A tryptophan stands out from the strands of the target, a glycolipid-binding protein from Chitinophaga, at a site it shares with a tyrosine and several acidic side chains. A 67-residue minibinder meets this surface mainly through its first and third helices.

Target sequence: MKKQVVWKGLFQQMMEYCNVETTETDIRIDGTIVGFGEDTPFSISYDIITDRLWQVSALEMAVEKAGEYSWISLQRDPDGKWTQSGHARPEWAQCIDIDISLTPFTNTLPIKRLQLEPNDRKEIDVLYINIFKDEIKPLKQWYTKLSEEKYLFEGVVKDFKAEIEIDEDGLVTDYPELFSRIQS

Starting binder: MKTKRELYLLKKALLRSLAYLRTPEDAERLKRDYEALQADLRKAGAPEDMEQVRGAYRDAIRRYERR

Predicted structure:
Amino acid sequence: MKKQVVWKGLFQQMMEYCNVETTETDIRIDGTIVGFGEDTPFSISYDIITDRLWQVSALEMAVEKAGEYSWISLQRDPDGKWTQSGHARPEWAQCIDIDISLTPFTNTLPIKRLQLEPNDRKEIDVLYINIFKDEIKPLKQWYTKLSEEKYLFEGVVKDFKAEIEIDEDGLVTDYPELFSRIQS
Amino acid sequence: MKTKRELYLLKKALLRSLAYLRTPEDAERLKRDYEALQADLRKAGAPEDMEQVRGAYRDAIRRYERR
């Protein structure tokens, strides 16, 4: 697969251009996000590498917020051990997927990895990356497959729920109130 | 002396390359770019950035060597 998608934010004023490419050995995703949120102009670029089973191996992410610069560099080895910029993070051992707060791409990670049966509800621990708080922490999330094109997402904050729509490749087409795919 | 924004753009270019490190040629180029960036960061008095870049670089090299 080699695919490009564009998302617009419905809550935050943002746009994203995302490239997804499957190779013989891995899946490569890069996204560019520009926008304005939390009274702050921002520019983000990320590169995600997964294995052929959608398990994250690496994240490199550049964040610029109103001229303040930061970087997130994460690795997950084949034994599931995380490091952040060379430092071991054993407290993240339960996490396989990442969730980046300003893109719907990362929802594809558990959707593709879990291979749910219809109506199965699965609890996971994600490594949640909060861009505006500059914070990375484990959070629980739940995914339920409603159909081939629709998943129920449940988060811990204020019992948030959304019925996420995806395309045939698992990429988000509609995330109610948060993101919409721009399509011809 | 490079500006704060120039250092950010060089750091961004280097760190993006870490995700795509696959060949010995990549590793040689990455090492040169890494050493140049570290020299620039040292001149700028940015030890926290130097440590972050070093850690990310070492992680990427370990991943590459495990292949």

Every structure and binding change described here is a computer prediction, not an experimental observation. Each variant makes one swap in the parent sequence, meaning the best binder so far.

Tyr8, in the binder's first helix, rests against target Ala62 and Tyr69. How does predicted binding shift, if at all, with the Y8F variant?

Result: It doesn't shift appreciably, and the parent sequence stays. Phe8 keeps both contacts and also touches target Val63 and Glu64, which suggests that the tyrosine hydroxyl is dispensable.

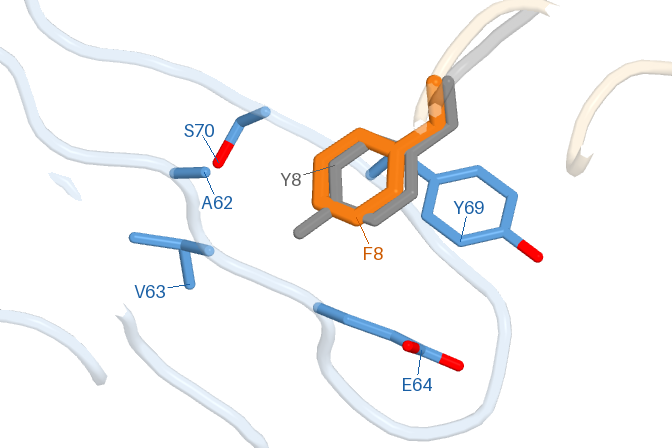
Y8F, with the old side chain gray, the new one orange, and target residues including Ala62, Glu64 and Tyr69 blue. In every panel, a dashed line is a polar contact in that particular model; only those that persist from model to model count as bonds in the text.

Lys12, a turn along the same helix, lies against target Ala62 and the tryptophan, Trp71. Would K12N be a gain or a loss for binding?

Result: A large predicted loss, so Lys12 stays. The variant cannot be placed reliably on the target, leaving its contacts unknown. Asparagine is probably too short and polar to cover this patch as lysine's carbon chain does.

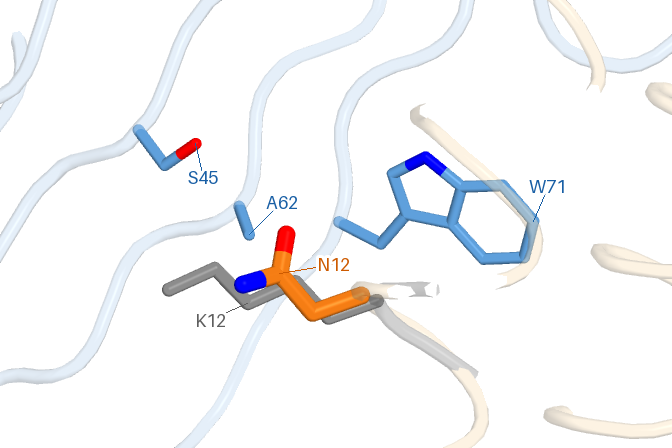
K12N beside target Ser45, Ala62 and Trp71.

Leu15 in the first helix also leans on target Trp71. Which direction does binding move with L15F?

Result: Nowhere; the prediction stays about flat, and Leu15 is retained. Phe15 still meets the tryptophan, although some contacts elsewhere disappear, including the salt bridge from binder Arg22 to target Asp26. The position seems to accept a larger hydrophobic group without rewarding it.

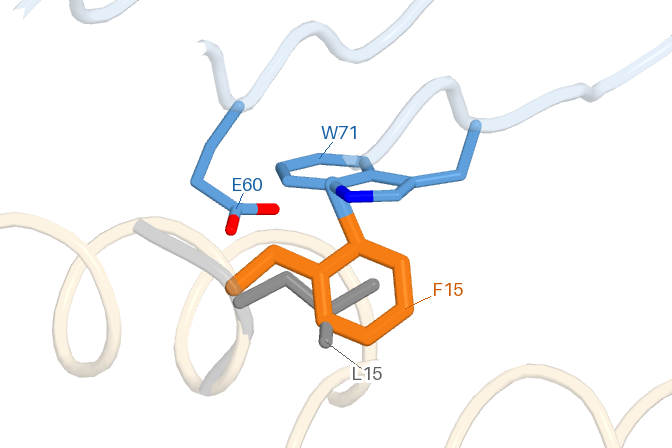
L15F with target Glu60 and Trp71.

Asp59, in the binder's third helix, touches target Gln75 and hydrogen-bonds to target Thr83 and the Gly86 backbone. Is D59Q likely to hurt the interaction?

Result: Yes, it is predicted to hurt badly, and the swap is dropped. Gln59 keeps only the Gln75 contact, and the binder shifts, its Tyr20 leaving target Asp47 for a hydrogen bond to Asp30. The longer side chain may fit poorly where aspartate sits.

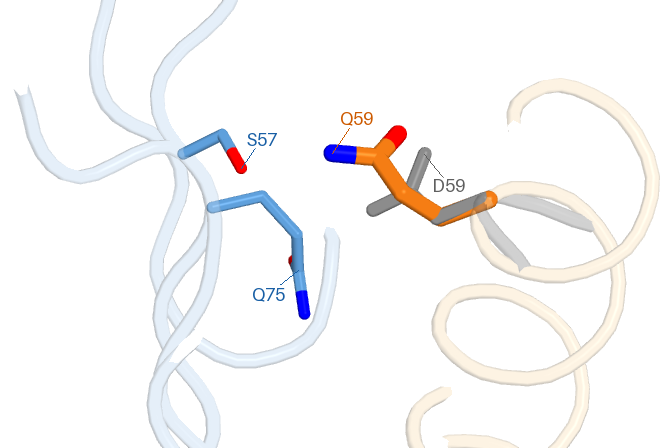
D59Q near target Ser57 and Gln75, with the old binder overlaid on the new pose.

Lys4, early in the first helix, forms a salt bridge with target Glu68 and lies against Tyr69. How does binding shift, if at all, with K4F?

Result: It shifts far downward in the prediction, so Lys4 remains. No trustworthy bound arrangement emerges. A plausible reason is that a rigid, uncharged ring suits this acidic neighborhood less well than a flexible, positive chain.

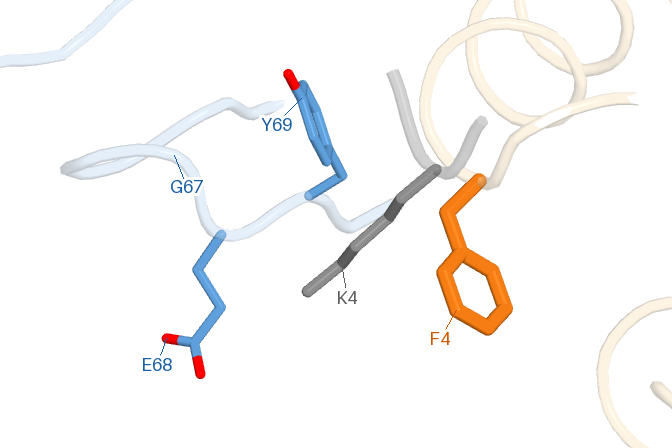
K4F alongside target Gly67, Glu68 and Tyr69.

Arg16 of the first helix sits against target Asp47 and makes a salt bridge with it. Would R16Y be a gain or a loss for binding?

Result: A heavy computed loss, and the parent sequence is unchanged. Where this variant would sit is uncertain. Tyrosine can donate a hydrogen bond but has no positive charge to offer the aspartate, which may explain the drop.

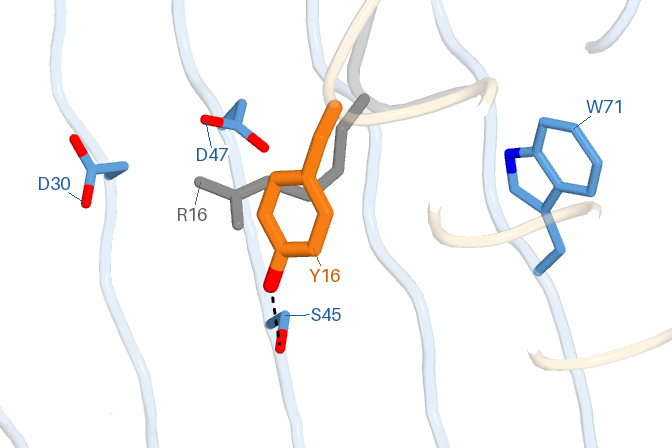
R16Y among target Asp30, Ser45, Asp47 and Trp71.

Gly55 in the third helix shares a backbone-to-backbone hydrogen bond with Gly86, in a target loop. Which direction does binding move with G55N?

Result: Downward, as modelled, so glycine stays. Asn55 touches target Gly86 and hydrogen-bonds to the Ser85 backbone, but the original backbone bond is gone, and binder Tyr20 loses its hold on target Asp47. Adding this side chain probably obstructs the close approach that glycine allows.

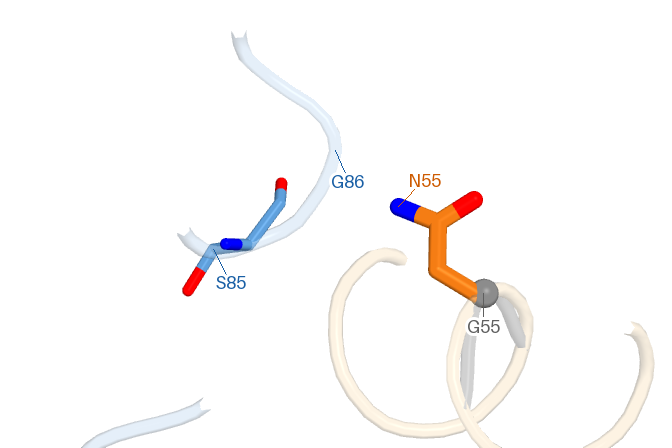
G55N by target Ser85 and Gly86, with the old binder superimposed on the new pose.

Arg5 of the first helix pairs its charge with target Glu64 and hydrogen-bonds to Tyr69. Is R5L likely to hurt the interaction?

Result: Yes, predicted binding falls steeply, and Arg5 is kept. The modelled complex is too uncertain to read contacts from. Leucine's side chain can make neither a salt bridge nor a hydrogen bond, which is the likely cost.

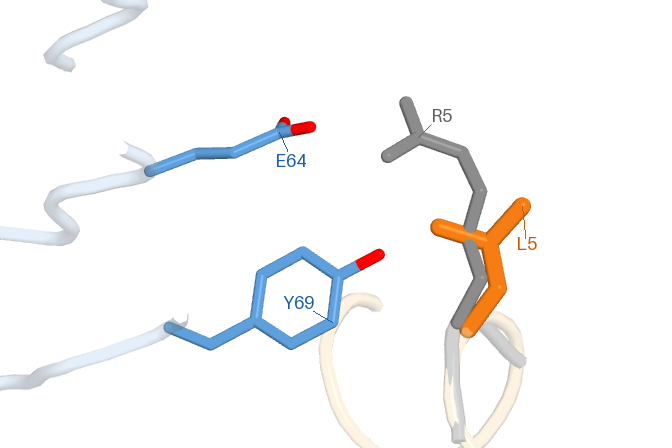
R5L near target Glu64 and Tyr69, with the variant overlaid on the earlier design's pose.

Binder Tyr8 still lies against target Ala62 and Tyr69 in the parent sequence. How does binding shift, if at all, with Y8H?

Result: It is predicted to shift downward, and the swap is set aside. His8 keeps target Tyr69 but loses Ala62, while binder Lys12 slips off target Trp71. Since phenylalanine is tolerated, histidine's smaller, more polar ring seems to be the drawback.

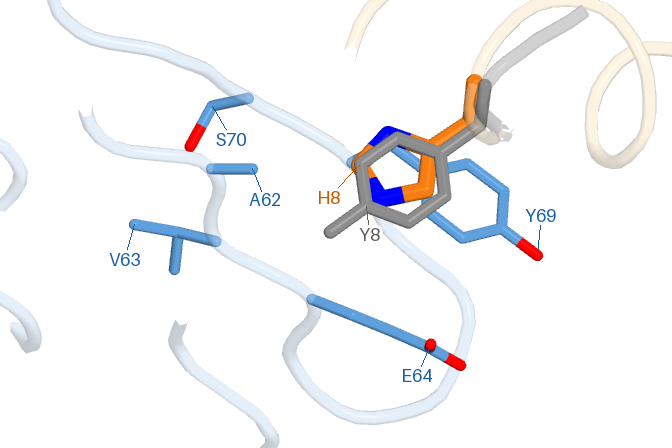
Y8H with target Ala62, Glu64 and Tyr69.

Binder Asp59 has its hydrogen bonds to target Thr83 and Gly86, plus its contact with Gln75. Would D59N be a gain or a loss for binding?

Result: Neither one; the prediction is about level, and Asp59 stays. Asn59 touches only Gln75, and binder Tyr20 trades target Asp47 for Asp30. Both changes also occur with D59Q, so neither alone explains that loss. Compact size may matter more here than charge or hydrogen bonds.

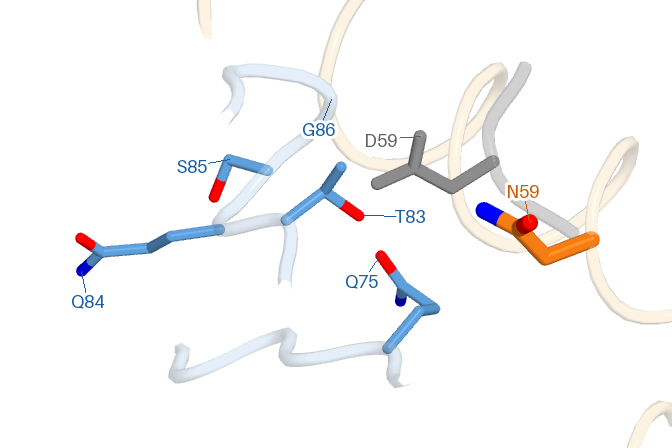
D59N beside target Gln75, Thr83 and Gly86.

The ring of binder Tyr8 covers target Ala62 and Tyr69. Which direction does binding move with Y8S?

Result: Sharply downward in the prediction, with no dependable placement on the target, so Tyr8 remains. With phenylalanine level, histidine worse and serine much worse, the position appears to need a broad, largely nonpolar ring.

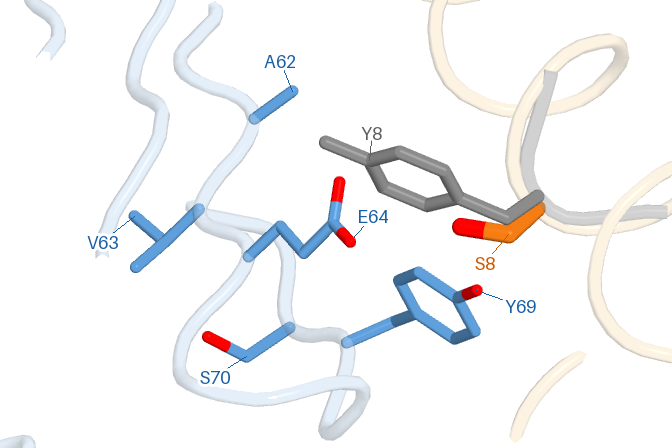
Y8S near target Ala62 and Tyr69, with the variant superimposed on the earlier design's pose.

In the third helix, Asp59 still contacts target Gln75, Thr83 and Gly86. Is D59Y likely to hurt the interaction?

Result: Yes, it is expected to hurt, and it is not carried forward. Tyr59 keeps target Gln75 and reaches Ser57 and Arg76, hydrogen-bonding to their backbones, while binder Tyr20 loses target Arg28 and Asp47. This fits a preference for a short residue, though the contacts do not clearly explain why tyrosine costs less than glutamine.

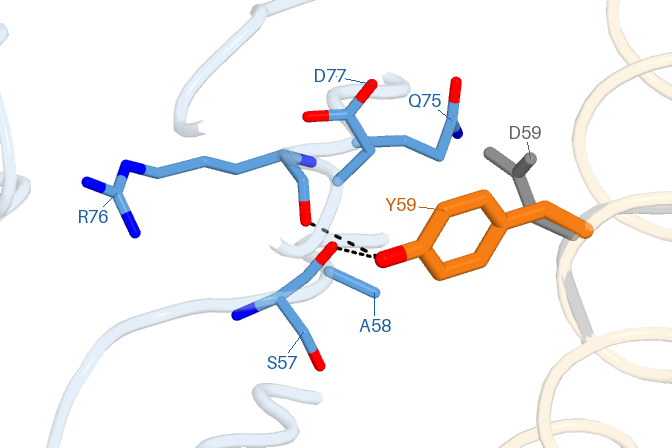
D59Y with target Ser57, Gln75 and Arg76, the old binder overlaid on the new pose.

Arg63, a turn farther along the third helix, hydrogen-bonds to target Gln75. How does binding shift, if at all, with R63L?

Result: It shifts upward in the prediction, and this variant becomes the parent sequence. Leu63 nestles against target Gln75 and Asp77, and binder Arg66 gains a salt bridge to Asp77. The benefit may come from leucine's fit, the new charge pair, or both.

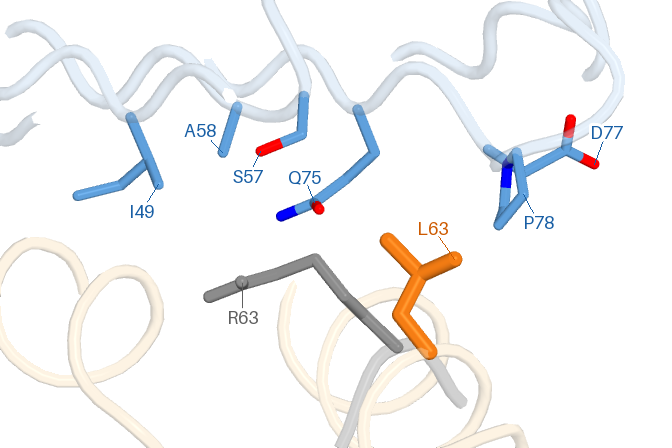
R63L alongside target Gln75, Asp77 and Pro78.

The parent sequence now carries Leu63, and its Leu15 rests on target Trp71. Would L15V be a gain or a loss for binding?

Result: A large modelled loss, so Leu15 stays. Val15 still touches target Trp71 and adds Glu60, so the contacts alone do not account for it. Given that phenylalanine is tolerated, valine may cover the ring too thinly, or its branching near the backbone may destabilize the helix.

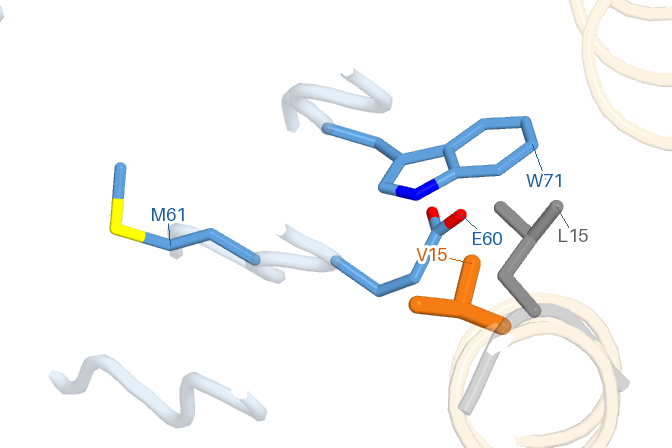
L15V beside target Glu60, Met61 and Trp71.

Lys11 of the first helix also lies along target Trp71. Which direction does binding move with K11M?

Result: Upward, as computed, and the swap joins R63L in the parent sequence. Met11 keeps the tryptophan contact, while binder Arg66 loses a contact with target Pro78. No new partner explains the gain, but an uncharged, flexible chain plausibly suits this side of the ring better.

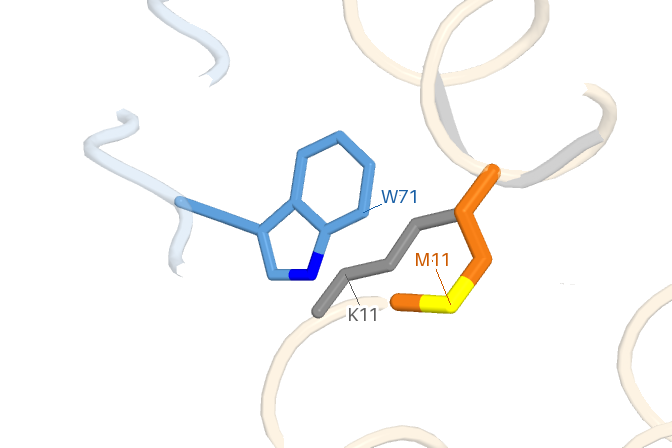
K11M with target Trp71.

The best design overall combines K11M and R63L. It is predicted to bind far better than the starting binder, and its interface is modelled with confidence.

Final binder: MKTKRELYLLMKALLRSLAYLRTPEDAERLKRDYEALQADLRKAGAPEDMEQVRGAYRDAIRLYERR

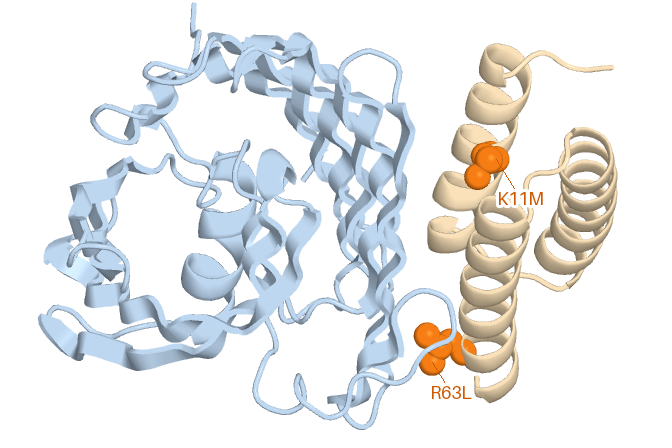
The whole final complex, with the target pale blue, the binder pale orange, and the changed side chains, Met11 and Leu63, as orange spheres.

The predictions favor a binder whose first helix covers target Trp71, Tyr69 and Ala62 with substantial side chains: tyrosine or phenylalanine at position 8, methionine at 11, long-chained lysine at 12, and leucine or phenylalanine at 15. Around that patch they favor keeping positive residues, with binder Lys4 beside target Tyr69, Arg5 paired with target Glu64, and Arg16 with target Asp47. In the third helix, they favor glycine at 55 against the target loop, compact aspartate or asparagine at 59, and leucine at 63, with binder Arg66 reaching target Asp77 and Asp79.

The swaps to avoid, by these predictions, are smaller side chains at binder positions 8, 12 and 15, larger ones at 55 and 59, and hydrophobic or aromatic replacements for the charges at 4, 5 and 16. Trading a positive residue for a hydrophobic one is favored at 11 and 63, where the original side chain makes no salt bridge with the target.